# Designing a minibinder against a Pol polyprotein

The target was the retrovirus-related Pol polyprotein from transposon TNT 1-94 of Austropuccinia psidii MF-1, possibly a single domain of it.

Target sequence: MFNRKARIWSKFQKLMYDDSLKDFIENTQKCLNDISAVGIAVEEDILAFSILTKLPEEFHFLIEKATLNAETQGNPNTILNVLHEAALKEEALSMDNTRSLVIKKDNFP

Starting binder: DDDDDDDDDEFLRSFLYETLKRVLKILDKRVQRIKAKNDGDDDDDDLLEDAKEIKKEVRRAISSDASADELKAVFYRLVDVFVRLIRH

All structures and binding outcomes here were predicted by computation, and none was measured experimentally.

## The end of helix 3 and the middle of helix 1

V83R, in the binder's helix 3, came out ahead of the starting design in the prediction. Valine had simply rested against target T67. Arginine kept that contact and added hydrogen bonds to the T67 backbone and to target Q73, so its reach and polar tip probably suited this site. The variant became the working design.

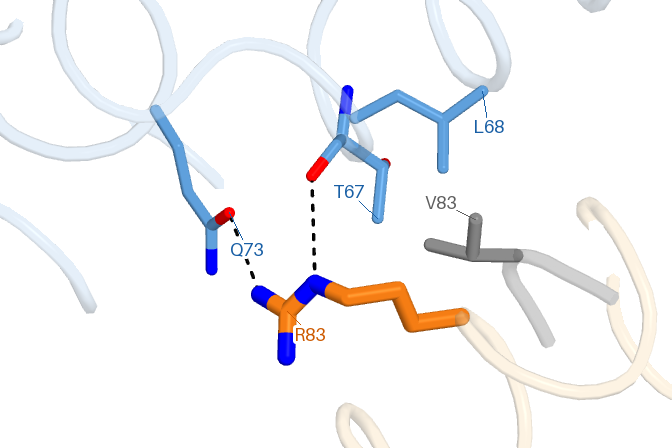
V83R beside target T67, L68 and Q73, with the old side chain in gray, the new one in orange and target residues in blue. Here and below, any dashes link polar atoms that lie close in one sampled model; some don't hold up in repeat predictions, and the text doesn't count them.

F15H+R87A was predicted to bind more weakly than the working design. In helix 1, F15 had lain against target W9, F12, V42, I46, L47 and S50. Histidine hydrogen-bonded to target Q13 and S50 but lost V42, I46 and L47, while alanine at 87 all but let go of target L68. The new polar bonds apparently did not repay the lost nonpolar contact.

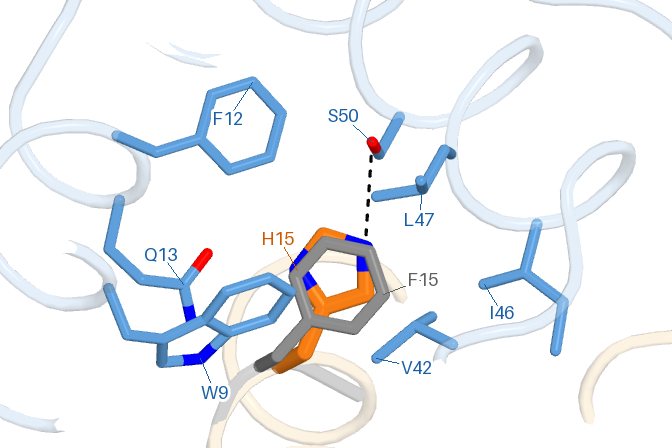
F15H among target W9, F12, Q13, V42, I46, L47 and S50.

With F11A+L12W+T19S+F82Y, the modelled interface deteriorated. Alanine at 11 still touched target A6 and W9, and tryptophan at 12 spread from target V42 onto W9 and I46. Serine at 19, however, lost the threonine's hydrogen bond to target S50. Tyrosine at 82 stayed on target F49 but exchanged I63 and T67 for L52 and a hydrogen bond to E64. No single edit could be blamed.

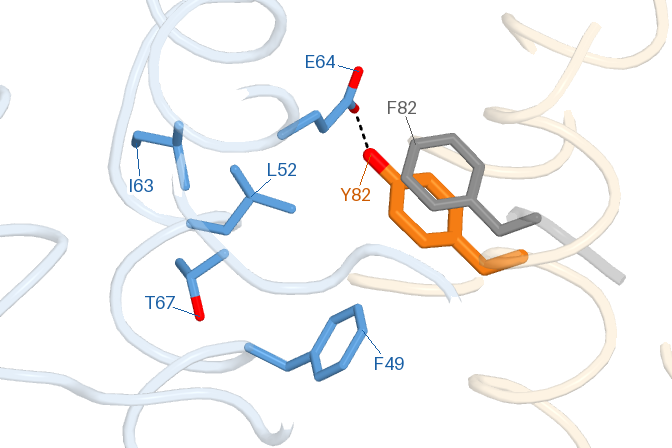
F82Y with target F49, L52, I63, E64 and T67.

K29H+K72Y+F82H+R83S fell far behind in the prediction, and the binder shifted on the target. Removing K29 and K72 broke their salt bridges to target E57 and E43, although the tyrosine hydrogen-bonded to E43. Histidine at 82 retained only target F49, and serine at 83 bonded to target E64 instead of T67 and Q73. Stripping positive charge opposite an acidic surface plausibly contributed.

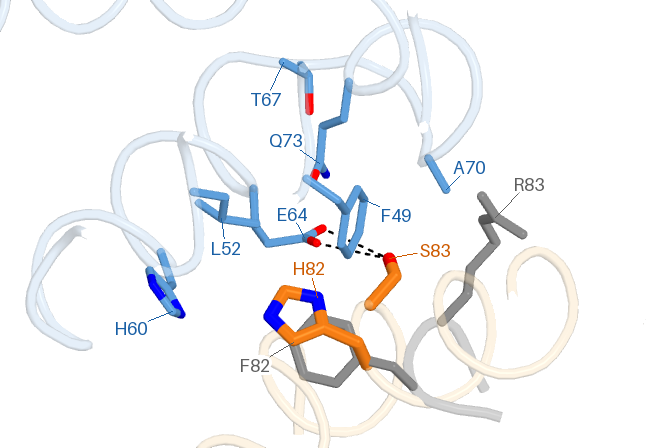
F82H+R83S near target F49, H60, E64, T67 and Q73.

## Around target W9, Q13 and E43

F11W improved the modelled interface and was carried forward. Phenylalanine had covered target A6 and W9, and tryptophan extended to S10 as well. The larger ring probably buried more of this target helix.

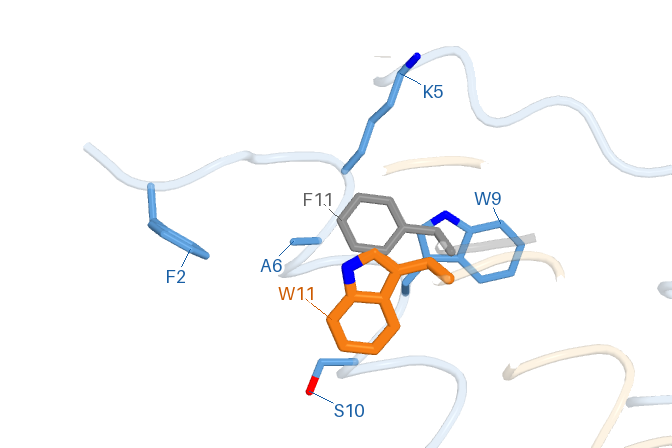
F11W beside target F2, K5, A6, W9 and S10.

K72R came out behind in the prediction. Both side chains formed a salt bridge with target E43, but only lysine also lay against target I46. The position seemed to use lysine's hydrocarbon stem as well as its charge.

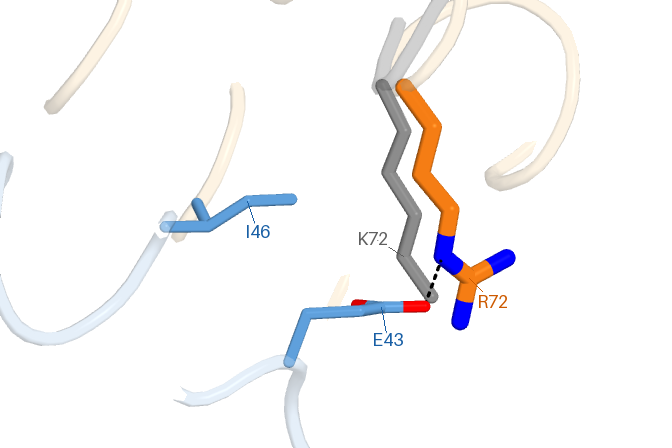
K72R with target E43 and I46.

R83Y was predicted to bind much more weakly. The ring settled against target F49, L52 and Q73, giving up arginine's hydrogen bonds to T67 and Q73. Across the interface, binder T19 lost its bond to target S50. Aromatic packing appeared a poor substitute for a flexible, charged side chain here.

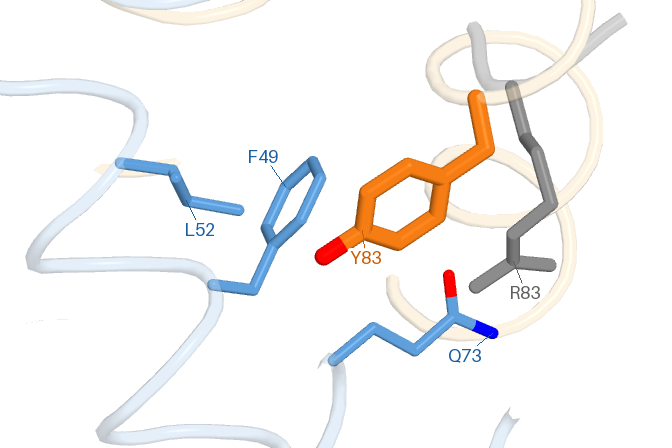
R83Y near target F49, L52 and Q73, with the old binder laid onto the new pose.

The modelled interface also deteriorated with S14P. Serine had hydrogen-bonded to target Q13, which proline only grazed. Proline also lacks the backbone NH that a helix needs, and a disturbed helix 1 might explain why binder W11, F15 and T19 lost contacts too.

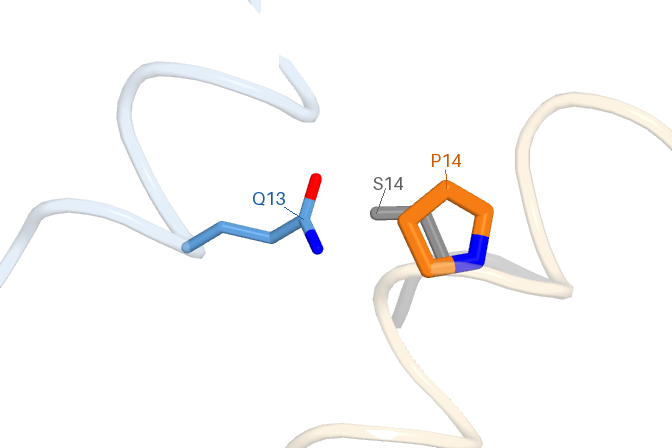
S14P beside target Q13.

E18F+R22D+K72F+F75M came out far behind, and the prediction could not place the binder reliably. In the working design, E18 had hardly met the target, but R22 had hydrogen-bonded to target S50 and T53, K72 had paired with target E43, and F75 had covered target I46 and F49. Altering several anchors together may have been too much, though the new contacts could not be judged.

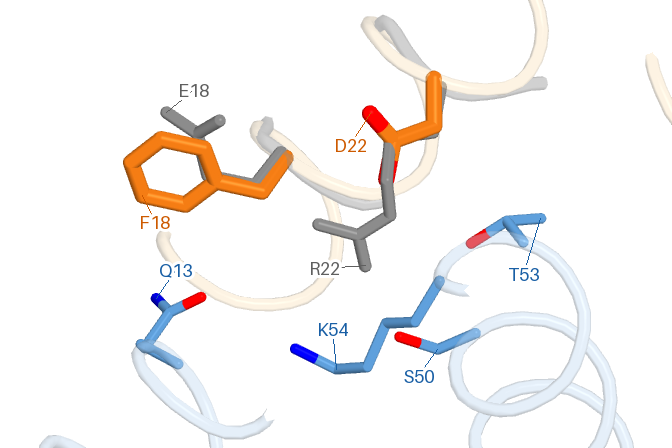
E18F+R22D near target Q13, S50, T53 and K54, with the variant laid onto the earlier design's pose.

## The acidic rim and the face of helix 1

Y76R+F82Y was predicted to bind more tightly and became the working design. Arginine turned the old hydrogen bond with target D45 into a salt bridge while staying against target I46. Tyrosine at 82 kept target F49 and moved from I63 to T67. Binder R33 gained a salt bridge to target E64, though binder F15 lost some nonpolar contact. Better charge pairing was a plausible cause, but neither edit was tested alone, and F82Y had also appeared in a variant that fell behind.

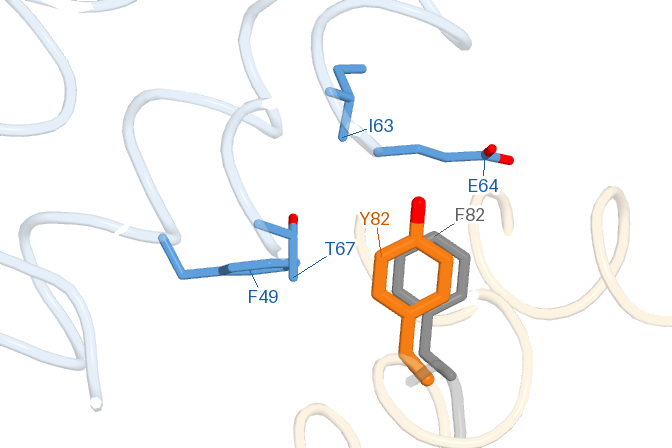
F82Y beside target F49, I63, E64 and T67.

D8W+W11M+V23I+A61L came out ahead in the prediction, and all four edits were kept. Tryptophan at 8 traded a salt bridge with target K5 for packing on target W9, I40 and V42. Methionine at 11 held target A6 and W9 and reached F2 in place of S10. Isoleucine at 23 added target T53 to F49, while leucine at 61, in helix 2, made no lasting contact with the target. Broader nonpolar coverage probably helped, though the credit could not be divided.

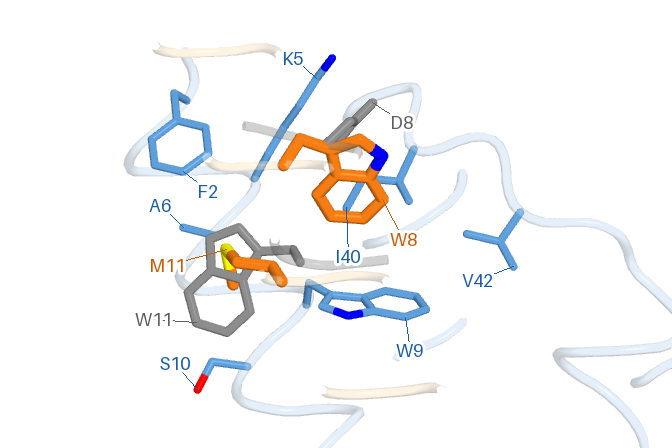
D8W+W11M among target F2, K5, A6, W9, S10, I40 and V42.

R22Q weakened predicted binding. Arginine had touched target M16 and hydrogen-bonded to T53, whereas glutamine merely rested on T53. Its reach and hydrogen bonding apparently outweighed any repulsion from nearby target K54.

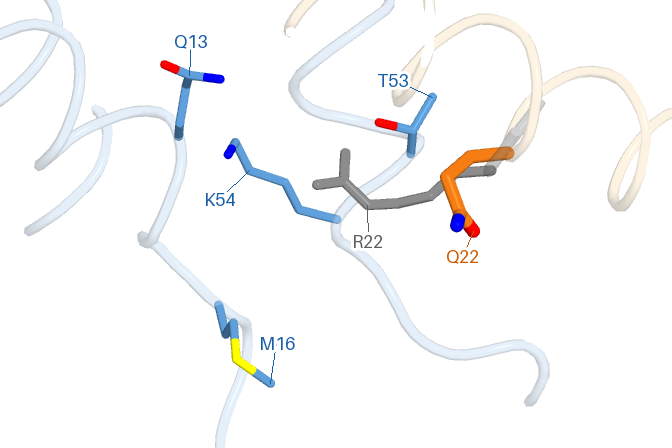
R22Q with target Q13, M16, T53 and K54.

Under R33E+R76E, the modelled interface deteriorated sharply. R33 had formed salt bridges with target E57 and E64 and lain against H60, while R76 had paired with target D45. The glutamates instead put negative charge beside E57 and D45. Attraction had presumably become repulsion at both sites.

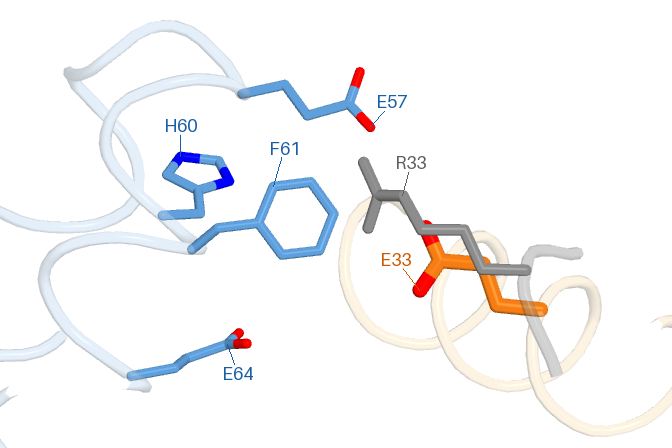
R33E near target E57, H60, F61 and E64.

## Binder position 83

R83L was predicted to bind far more weakly. In the working design, arginine now lay against target E71. Leucine touched target T67 instead, as the original valine had, and offered no charge to complement the glutamate.

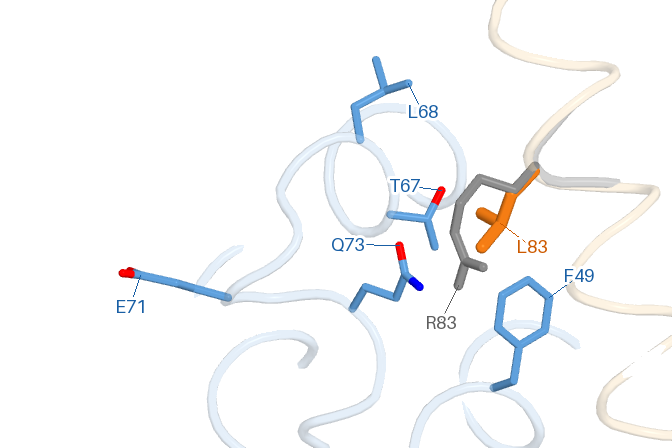
R83L among target F49, T67, L68, E71 and Q73.

R83N likewise finished far behind in the prediction. Asparagine left target E71 and only brushed target F49, so polarity alone seemed insufficient. Taken together, the variants at this position suggested a need for length and positive charge, even though arginine's exact partners varied between models.

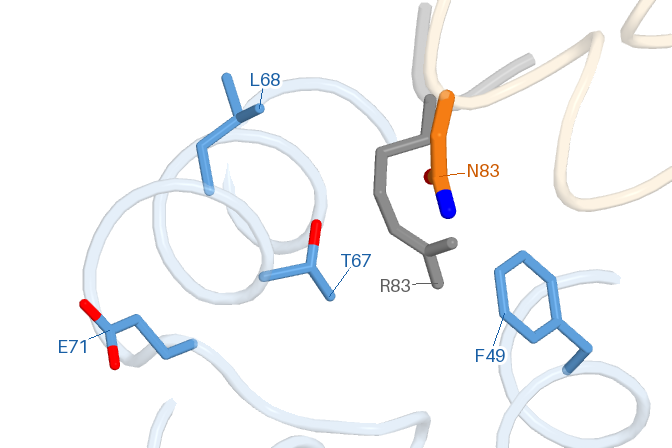
R83N near target F49, T67, L68 and E71.

## Along the target's Q13, T53 and E64

L12F+T19E+R30Q+I86L came out behind in the prediction. Phenylalanine at 12 made fuller contact with target W9 and V42, glutamate at 19 hydrogen-bonded to target T53, and leucine at 86 kept the same target neighbors, E64, T67 and L68. Glutamine at 30 reduced a salt bridge with target E64 to a hydrogen bond. That may have mattered, as may binder E18's lost bond to target Q13.

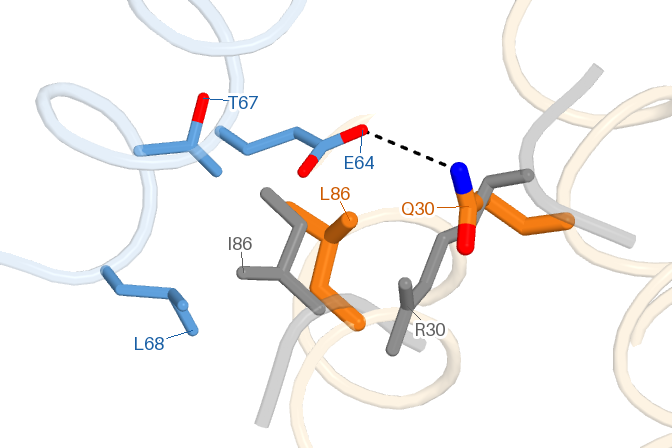
R30Q+I86L beside target E64, T67 and L68.

The modelled interface deteriorated with E18K+I23L+K29Q+R30K. Lysine at 18 lost the hydrogen bond to target Q13, leucine at 23 kept target T53 but left F49, and glutamine at 29 could not form the salt bridge to target E57. Lysine at 30 preserved the pairing with target E64. Several small losses may have added up.

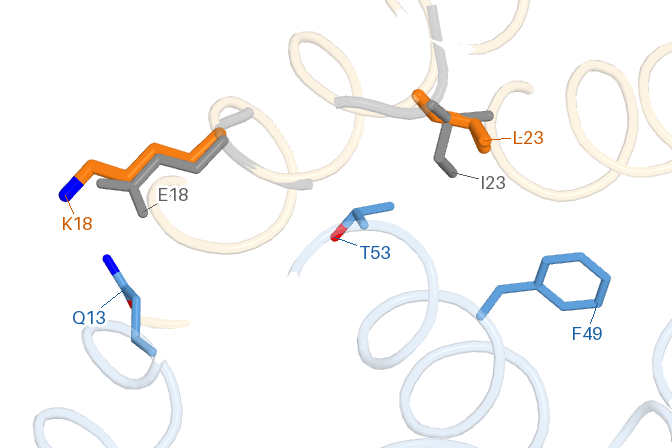
E18K+I23L with target Q13, F49 and T53.

F15A+E18T was predicted to bind more weakly. Alanine still touched target W9 and Q13 but no longer reached F12 or S50, and threonine at 18 lost hold of Q13. Binder T19 and R22 also lost contacts with target T53, suggesting that the shorter side chains supported helix 1 less well.

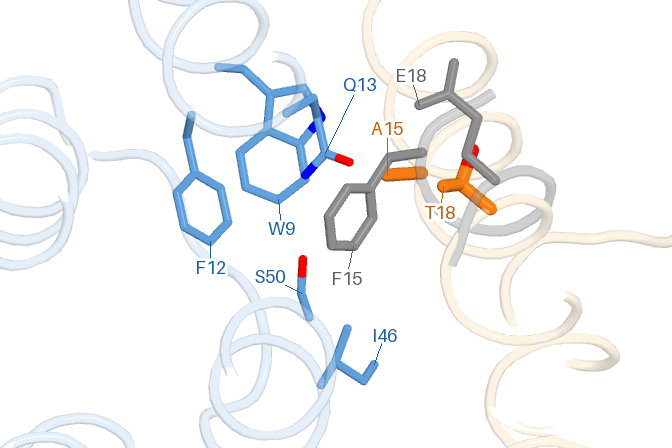
F15A+E18T among target W9, F12, Q13, I46 and S50.

## What the target asks of a binder

The best design carried D8W+F11M+V23I+A61L+Y76R+F82Y+V83R. It came out far ahead of the start in the prediction, with a confidently modelled interface.

Final binder: DDDDDDDWDEMLRSFLYETLKRILKILDKRVQRIKAKNDGDDDDDDLLEDAKEIKKEVRRLISSDASADELKAVFRRLVDVYRRLIRH

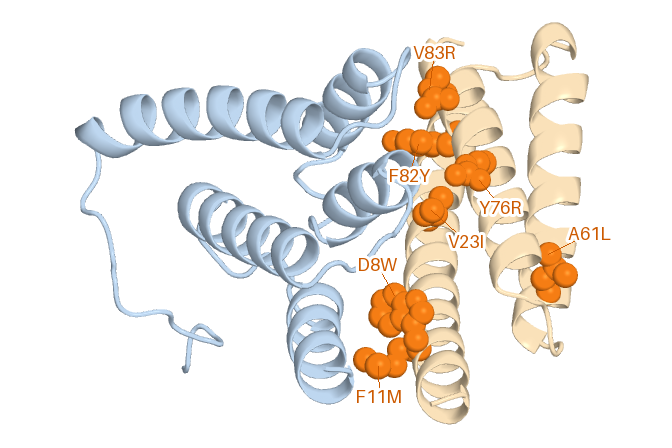
The final complex, with the target in pale blue, the binder in pale orange and side chains that differ from the start as orange spheres.

The predictions favored substantial nonpolar side chains over two target patches. Binder W8, M11 and F15 covered the area around target W9, while binder I23, F75, V79 and Y82 gathered on target F49. Between them, binder S14 and E18 hydrogen-bonded to target Q13, and binder R22 to target T53.

Along the acidic rim, the predictions favored long, positively charged side chains: binder K72 at target E43, R76 at D45, K29 and R33 at E57, R30 and R33 at E64, and R83 and R87 near E71. Single edits gave the clearest support for arginine at 83 and 22 and for lysine at 72. Most other preferences rested on combined edits.

The predictions disfavored acidic residues facing that rim, uncharged replacements for R83 and proline within helix 1. With less certainty, they also disfavored a small or polar residue at binder position 15.